Interviewer: A tyrosine sits on one of the target's helices, with a methionine and a lysine a turn further along. That site belongs to a bacterial hemerythrin-like domain-containing protein, and our starting design is a 67-residue minibinder.

Target: MTIFQKFLICRKKENMVFFPWKEEYEIGIREVDEQHRELFSLINKLYETMKEGKGRETVHRVLEGFIEHVQLHFQTEEKWMEKYGYPGLLTHRAQHENLTKKVMEMEKNFMDAPPGFSIKLANFLREWLHNHILGSDRRFGEYLDEDRNRADKHRSR

Starting design: NMSREERIAELKEIRNAYAARYVRIHDIIRNMDPDDIELRAKYEEKLNSADEKFMAYSAELKALEAQ

Here is the predicted structure of the unmutated complex.
Amino acid sequence: MTIFQKFLICRKKENMVFFPWKEEYEIGIREVDEQHRELFSLINKLYETMKEGKGRETVHRVLEGFIEHVQLHFQTEEKWMEKYGYPGLLTHRAQHENLTKKVMEMEKNFMDAPPGFSIKLANFLREWLHNHILGSDRRFGEYLDEDRNRADKHRSR
Amino acid sequence: NMSREERIAELKEIRNAYAARYVRIHDIIRNMDPDDIELRAKYEEKLNSADEKFMAYSAELKALEAQ
């Protein structure tokens, strides 16, 4: 592969996708990783729908779908954390509650907001999810990798 | 002669087109070489113009809907 071909591949990848999936986002729990991919897809669909000019009602419908999926996803993660006695559960749940509150507030104001607000919303969701997965969710995945002994200890006590 | 309902539909289409234009211009800026300061400034002016048009048509739409 030539230097020029490498440049084209890198530029093409970054230019085509608002929030690209990468292997580094895998935390090692199939159900959680699949839900994370779905959330990436919804954020990308939100951004692409904004570019298409189909109307704010259509964009709002995509945002509603994201909110429903993210809430279900949070319940799934918290259920896993509870099952395995993850000591970080309460802090992690608080992060989920703060996102839910923030995104619902942004949704409430979405229909009358200027188009810069729509971009602010998409950027917020992307950056939040990026940081949350690579920080908090990854720590839980690492806990589970080490944790058959920890889970046994917690259950025995 | 265009009915009120037809004018409302037309205004919504125009407003939505400027909203999409805004996002497409922003996407161009996001993918732009950060060192190309003059080209970036030109596109930021286009971004501001799309925002101004969106706001103007949104205001016209709201005034017509209030009738």
């Amino acid at each position: 592969m030539t230097i020029f071909q490498k440049f084209l591949i890198c530029r093409k990848k970054e230019n085509m996708v608002f929030f690209p999936w990468k292997e580094e986002y895998e935390i090692g729990i199939r159900e959680v990783d699949e839900q994370h991919r779905e959330l990436f897809s919804l954020i990308n669909k939100l951004y692409e729908t904004m570019k298409e000019g189909k109307g704010r009602e259509t964009v709002h419908r995509v945002l509603e779908g994201f909110i429903e999926h993210v809430q279900l996803h949070f319940q799934t993660e918290e259920k896993w954390m509870e099952k395995y006695g993850y000591p970080g559960l309460l802090t992690h749940r608080a992060q989920h509650e703060n996102l839910t509150k923030k995104v619902m507030e942004m949704e409430k104001n979405f229909m009358d907001a200027p188009p810069g607000f729509s971009i602010k919303l998409a950027n917020f969701l992307r950056e939040w999810l990026h940081n949350h997965i690579l920080g908090s969710d990854r720590r839980f995945g690492e806990y589970l990798d080490e944790d058959r002994n920890r889970a046994d200890k917690h259950r025995s006590r | 002669n265009m009915s009120r309902e037809e004018r409302i539909a037309e205004l919504k289409e125009i407003r939505n087109a400027y909203a999409a234009r805004y996002v497409r211009i922003h996407d161009i800026i996001r993918n732009m070489d950060p060192d190309d300061i003059e080209l970036r400034a030109k596109y930021e002016e286009k971004l501001n113009s799309a925002d101004e048009k969106f706001m103007a048509y949104s205001a016209e739409l709201k005034a017509l809907e209030a009738q």

How do they meet?

Designer: The binder's first helix lies across the target's Tyr47, Met50, Lys51 and Ile119, while its second reaches the target's Pro114 and Pro115. All structures and binding effects here are computed estimates, untested by experiment. Each step makes one substitution in the current lead, initially the starting design.

Interviewer: What does K62L do?

Designer: Predicted affinity falls sharply. The binder's Lys62, on the second helix, has no lasting contact with the target, yet with leucine the complex cannot be modeled reliably. The contacts don't explain this, and lysine stays.

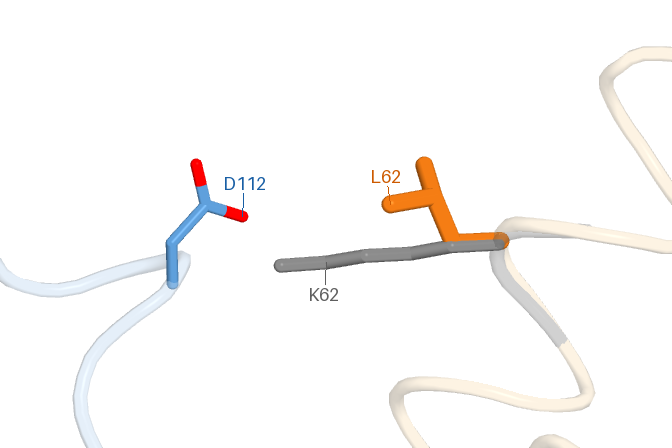
K62L laid onto the earlier pose near target Asp112, with the old side chain gray, the new one orange and target residues blue. Only one of the repeated predictions is pictured each time, with dashes for its possible hydrogen bonds; some don't hold up in repeat predictions, and the text doesn't count them.

Interviewer: And F54H, on the same helix?

Designer: Predicted affinity is essentially unchanged. The binder's Phe54 rests against target Pro114 and Pro115, whereas the smaller, more polar histidine keeps only Pro115. One ring seems able to stand in for the other, but the lead keeps phenylalanine.

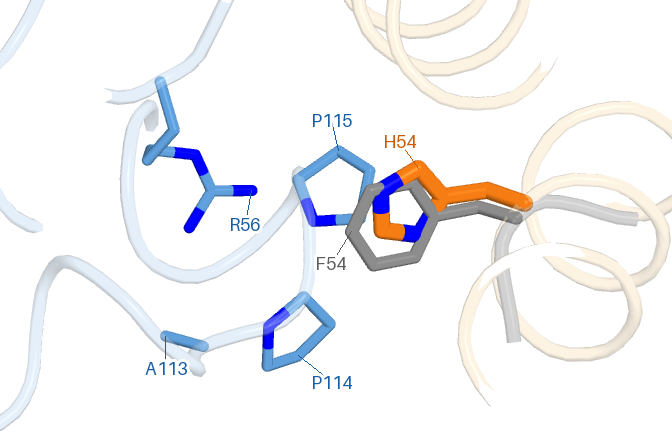
F54H with target Arg56, Ala113, Pro114 and Pro115.

Interviewer: What about V23N, on the first helix?

Designer: It is expected to be a much weaker binder. The binder's Val23 nestles among target Tyr47, Met50, Lys51 and Ile119, and asparagine leaves no dependable binding arrangement. Burying a polar amide among largely greasy surfaces is probably costly, so valine remains.

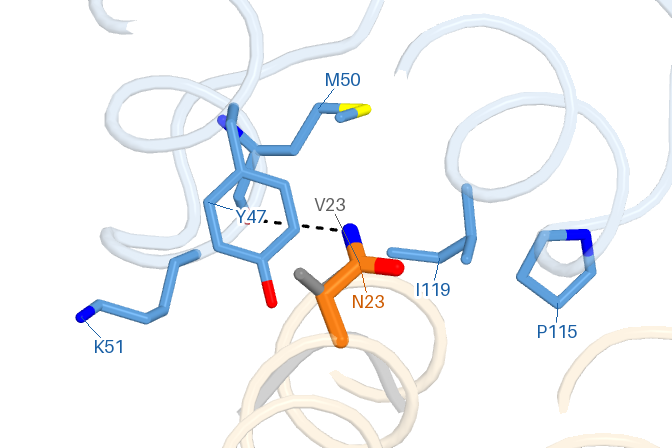
V23N among target Tyr47, Met50, Lys51, Pro115 and Ile119.

Interviewer: How does D51E fare?

Designer: Predicted affinity falls steeply. The binder's Asp51, on the second helix, only grazes target Pro114 and Pro115. Glutamate keeps the charge and adds one carbon, yet the binder's placement becomes uncertain. Such light contacts offer no clear reason, and aspartate stays.

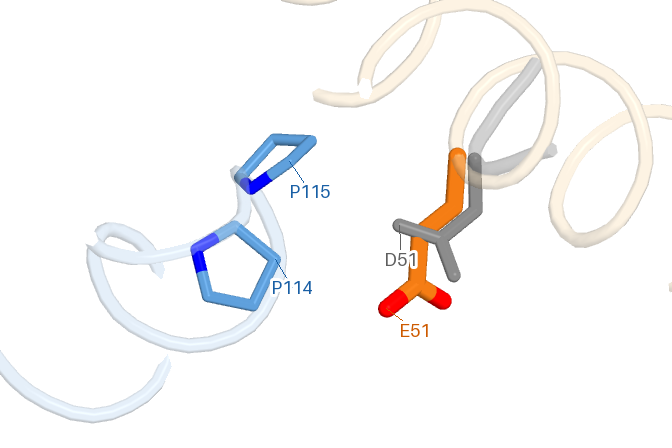
D51E laid onto the earlier pose beside target Pro114 and Pro115.

Interviewer: What happens with A19S?

Designer: Predicted affinity rises. On the binder's first helix, Ala19 brushes target Met50, Arg56 and Pro115. Serine adds a hydroxyl that hydrogen-bonds to Arg56, plausibly gaining a polar partner with little extra bulk. This becomes the current lead.

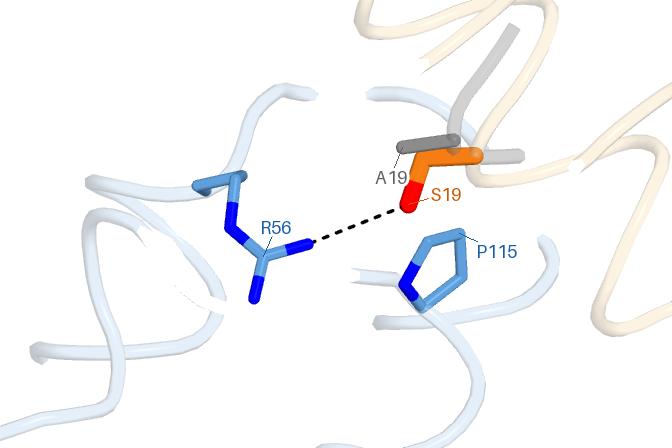
A19S with target Arg56 and Pro115.

Interviewer: And F54W?

Designer: This variant is expected to be a much stronger binder. Tryptophan keeps phenylalanine's contacts with target Pro114 and Pro115 and extends to Ala113. Prolines stack well against aromatic faces, and the double ring likely covers more of this stretch than phenylalanine or histidine can. The lead now carries Ser19 and Trp54.

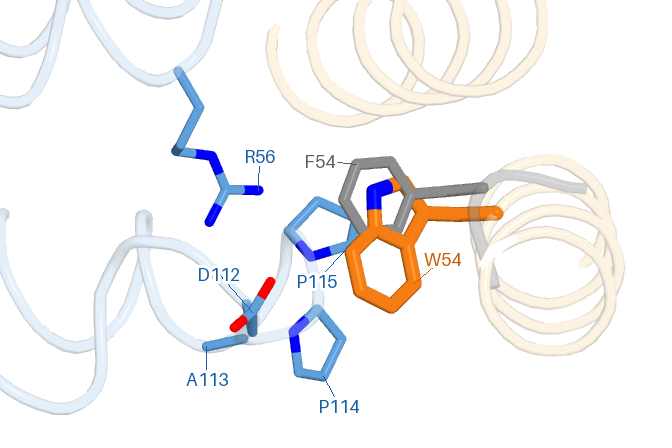
F54W with target Arg56, Asp112, Ala113, Pro114 and Pro115.

Interviewer: What does S3T bring?

Designer: No appreciable change in predicted affinity. Position 3 lies in a loop at the binder's start, where neither serine nor threonine steadily touches the target. The substitution is not adopted.

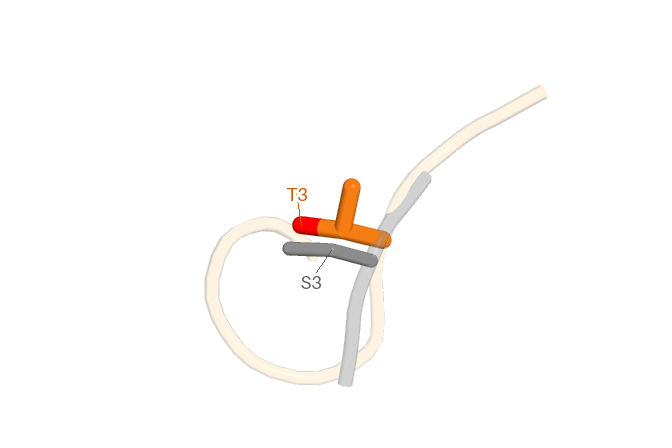
S3T, with no target residue close enough to draw.

Interviewer: How about R30Y?

Designer: Predicted affinity falls a long way. The binder's Arg30, on the first helix, hydrogen-bonds to the backbone of target Met16 and leans on Phe18, although it lies near the similarly charged Arg126. Tyrosine merely skims Arg126, and binder Ser19 and Asp27 lose their hydrogen bonds to target Arg56 and Tyr47. Arginine's reach and bonding apparently outweigh any repulsion, so it stays.

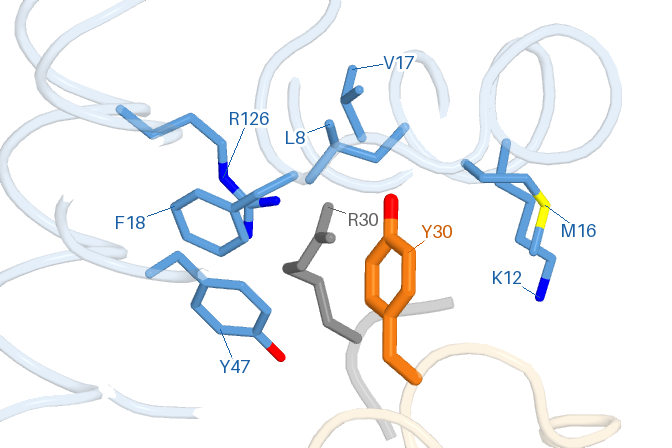
R30Y with nearby target residues, including Met16, Val17, Phe18, Tyr47 and Arg126.

Interviewer: And H26E, one turn back?

Designer: A far weaker binder is expected. The binder's His26 touches target Tyr47 and Ile119 and hydrogen-bonds to the tyrosine. Glutamate keeps only Ile119. Binder Val23 also loses its packing with Tyr47, Asp27 its backbone hydrogen bond there, and Ser19 its bond to target Arg56. A ring that both packs and bonds seems to suit this spot better than a carboxylate, and histidine is kept.

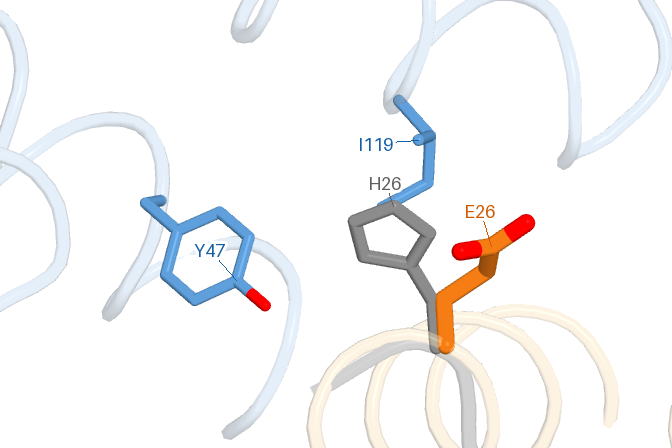
H26E beside target Tyr47 and Ile119.

Interviewer: What comes of M55E?

Designer: Predicted affinity rises. The binder's Met55, next to Trp54, has no persistent target contact, and glutamate just reaches target Pro114. Elsewhere, binder Arg30 gains a hydrogen bond to the backbone of target Val17. The benefit may be indirect, since so faint a touch explains little. Glu55 joins Ser19 and Trp54 in the current lead.

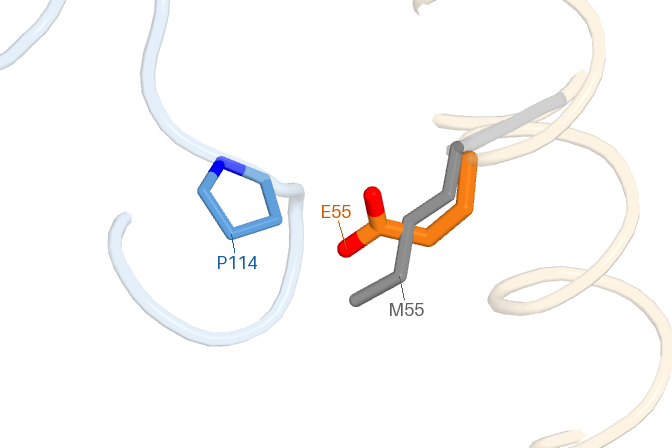
M55E near target Pro114.

Interviewer: What about A20E?

Designer: There is a large fall in predicted affinity. The binder's Ala20 sits against target Lys51, but glutamate meets Gly53 instead, forming no salt bridge. Along the same helix, binder Asn16 loses target Gly55, Val23 loses Tyr47, and His26 loses its hydrogen bond to Tyr47. Alanine's small size probably lets the helix sit close, and it is retained.

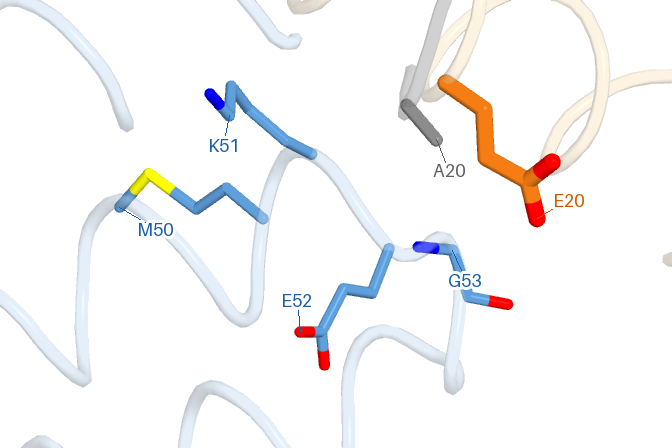
A20E with target Met50, Lys51, Glu52 and Gly53.

Interviewer: How does D27S turn out?

Designer: It is expected to be a weaker binder. The binder's Asp27 touches target Tyr47 and Lys51, with a backbone hydrogen bond to the first and a salt bridge to the second. Serine preserves the Tyr47 interactions but gives up Lys51, and binder Arg30 loses its bond to the target's Met16 backbone. The missing charge pair likely contributes, and aspartate stays.

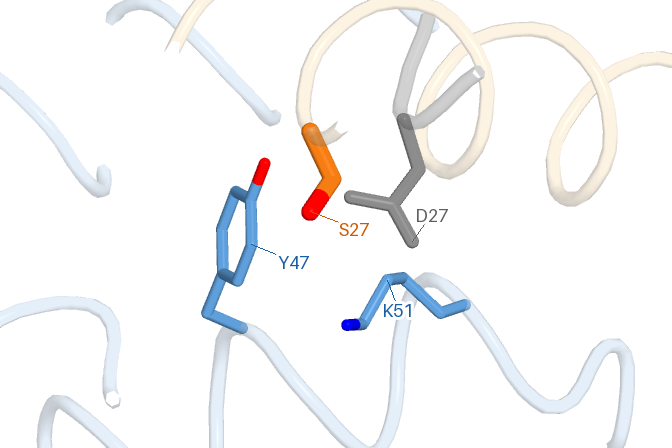
D27S beside target Tyr47 and Lys51.

Interviewer: And Y22Q?

Designer: Predicted affinity falls heavily. The binder's Tyr22, on the first helix, covers target Pro115, Gly116 and Ile119. With glutamine, no trustworthy complex emerges. A flexible amide is presumably a poor replacement for a broad ring on this nonpolar patch, so tyrosine remains.

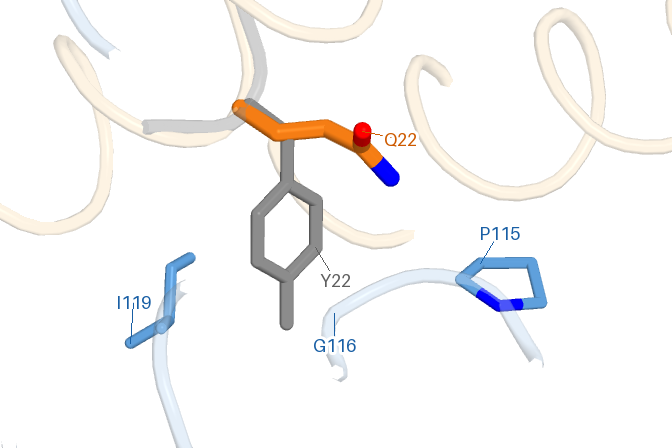
Y22Q with target Pro115, Gly116 and Ile119.

Interviewer: What does S19M do?

Designer: The result is expected to be a much weaker binder. In the current lead, Ser19 only lightly touches target Arg56 and Pro115. Methionine grazes target Met50 instead, the binder shifts, and its Ala20 loses target Lys51. Together with the alanine and serine results, this suggests there is room only for something small. Serine stays.

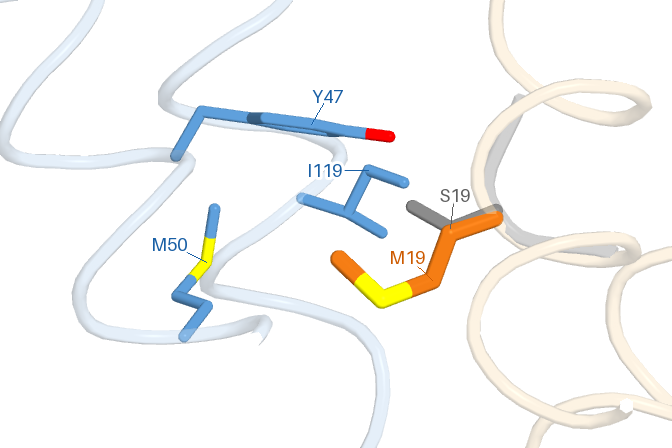
S19M with the old binder laid onto the new pose, near target Tyr47, Met50 and Ile119.

Interviewer: What about S3T in this lead?

Designer: Predicted affinity again holds level. Neither side chain in the binder's opening loop engages the target consistently, so the extra methyl seems immaterial. The lead keeps serine.

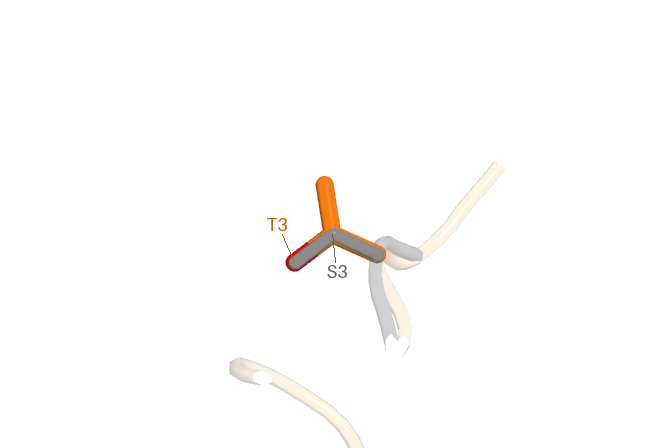
S3T with the old binder laid onto the new pose and no target residue close enough to draw.

Interviewer: And R24E, which reverses a charge?

Designer: Predicted affinity falls substantially. The binder's Arg24 lies along target Lys51 and hydrogen-bonds to its backbone. Glutamate might look a natural partner for lysine, but it cannot donate that bond and hardly reaches the residue. Binder Ala20 also loses Lys51, and Asp27 its backbone bond with target Tyr47. Arginine's length and donor groups seem to matter more than opposite charge, so it remains.

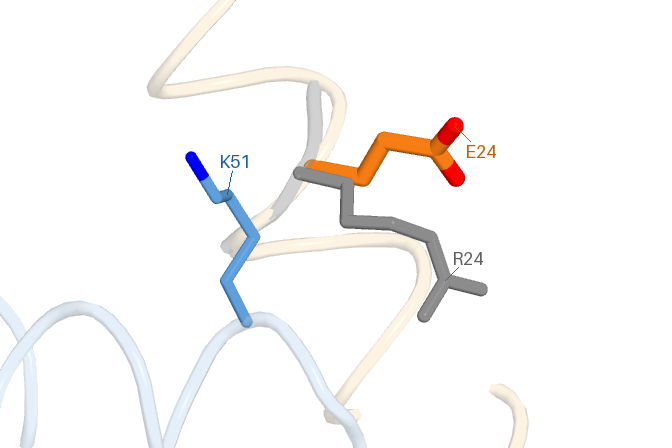
R24E beside target Lys51.

Interviewer: How does D27E compare with the lead?

Designer: It is expected to be a far weaker binder. Glutamate still touches target Tyr47 and Lys51 and keeps the salt bridge, but the backbone hydrogen bond with Tyr47 disappears. Binder Ala20 loses Lys51, and Arg30 loses its bond to the target's Val17 backbone. Since serine also falls short, the position seems to need both aspartate's charge and its short reach. The lead is unchanged.

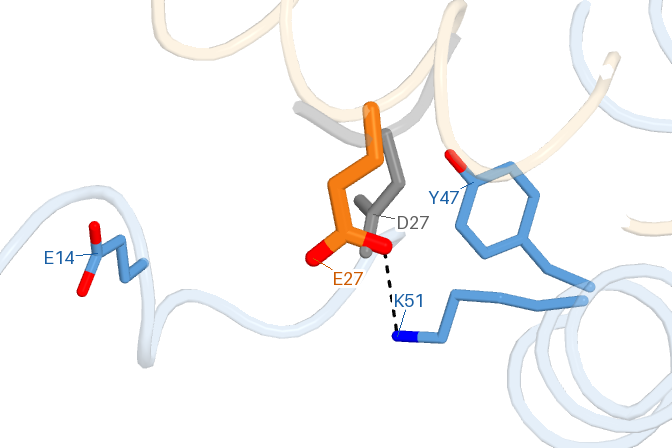
D27E with target Glu14, Tyr47 and Lys51.

Interviewer: And Y22N?

Designer: Predicted affinity falls markedly. Asparagine holds none of tyrosine's contacts with target Pro115, Gly116 and Ile119. The binder moves, and its Asn16, Ala20 and Val23 lose target Gly55, Lys51 and Ile119, respectively. As with glutamine, the likely problem is the missing ring, and tyrosine stays.

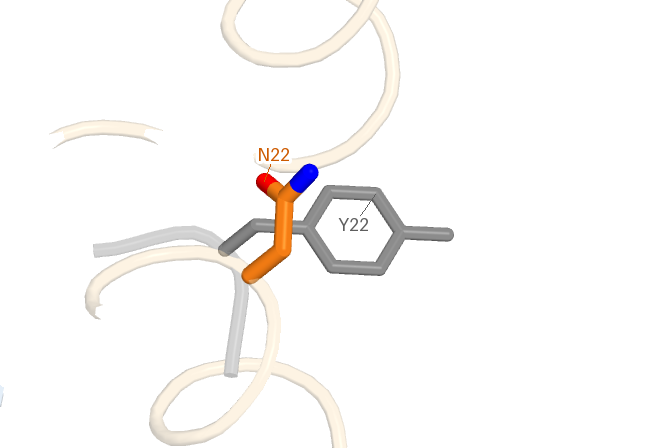
Y22N with the old binder laid onto the new pose and no target residue close enough to draw.

Interviewer: Which design comes out best overall?

Designer: The one carrying A19S, F54W and M55E. It is expected to be a much stronger binder than the starting design, and its interface is modeled with confidence.

Final design: NMSREERIAELKEIRNAYSARYVRIHDIIRNMDPDDIELRAKYEEKLNSADEKWEAYSAELKALEAQ

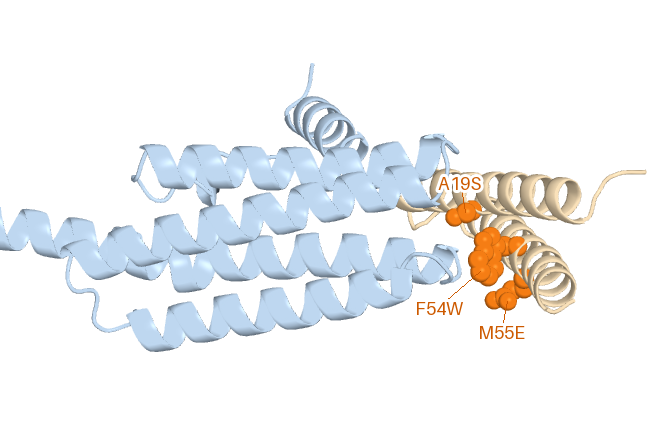
The whole final complex, with the target pale blue, the binder pale orange and the side chains that differ from the start as orange spheres.

Interviewer: So what does this target want from a binder?

Designer: The predictions favor a close-fitting first helix with a nonpolar center: Val23 among the target's Tyr47, Met50, Lys51 and Ile119, and aromatic Tyr22 over its Pro115, Gly116 and Ile119. Around that center, binder His26 bonds to target Tyr47, and the short, acidic Asp27 pairs with target Lys51. Binder Arg24 and Arg30 supply long hydrogen-bond donors to the target's backbone. Binder positions 19 and 20 do best small, as serine and alanine. On the second helix, the predictions favor broad Trp54 against target Ala113, Pro114 and Pro115, with Glu55 beside it, and keeping Asp51 and Lys62 for reasons the contacts leave unclear.

They argue against polar amides at binder positions 22 and 23, bulk at 19, tyrosine at 30, and glutamate at 20, 24, 26 or 27, even where a target lysine is close by.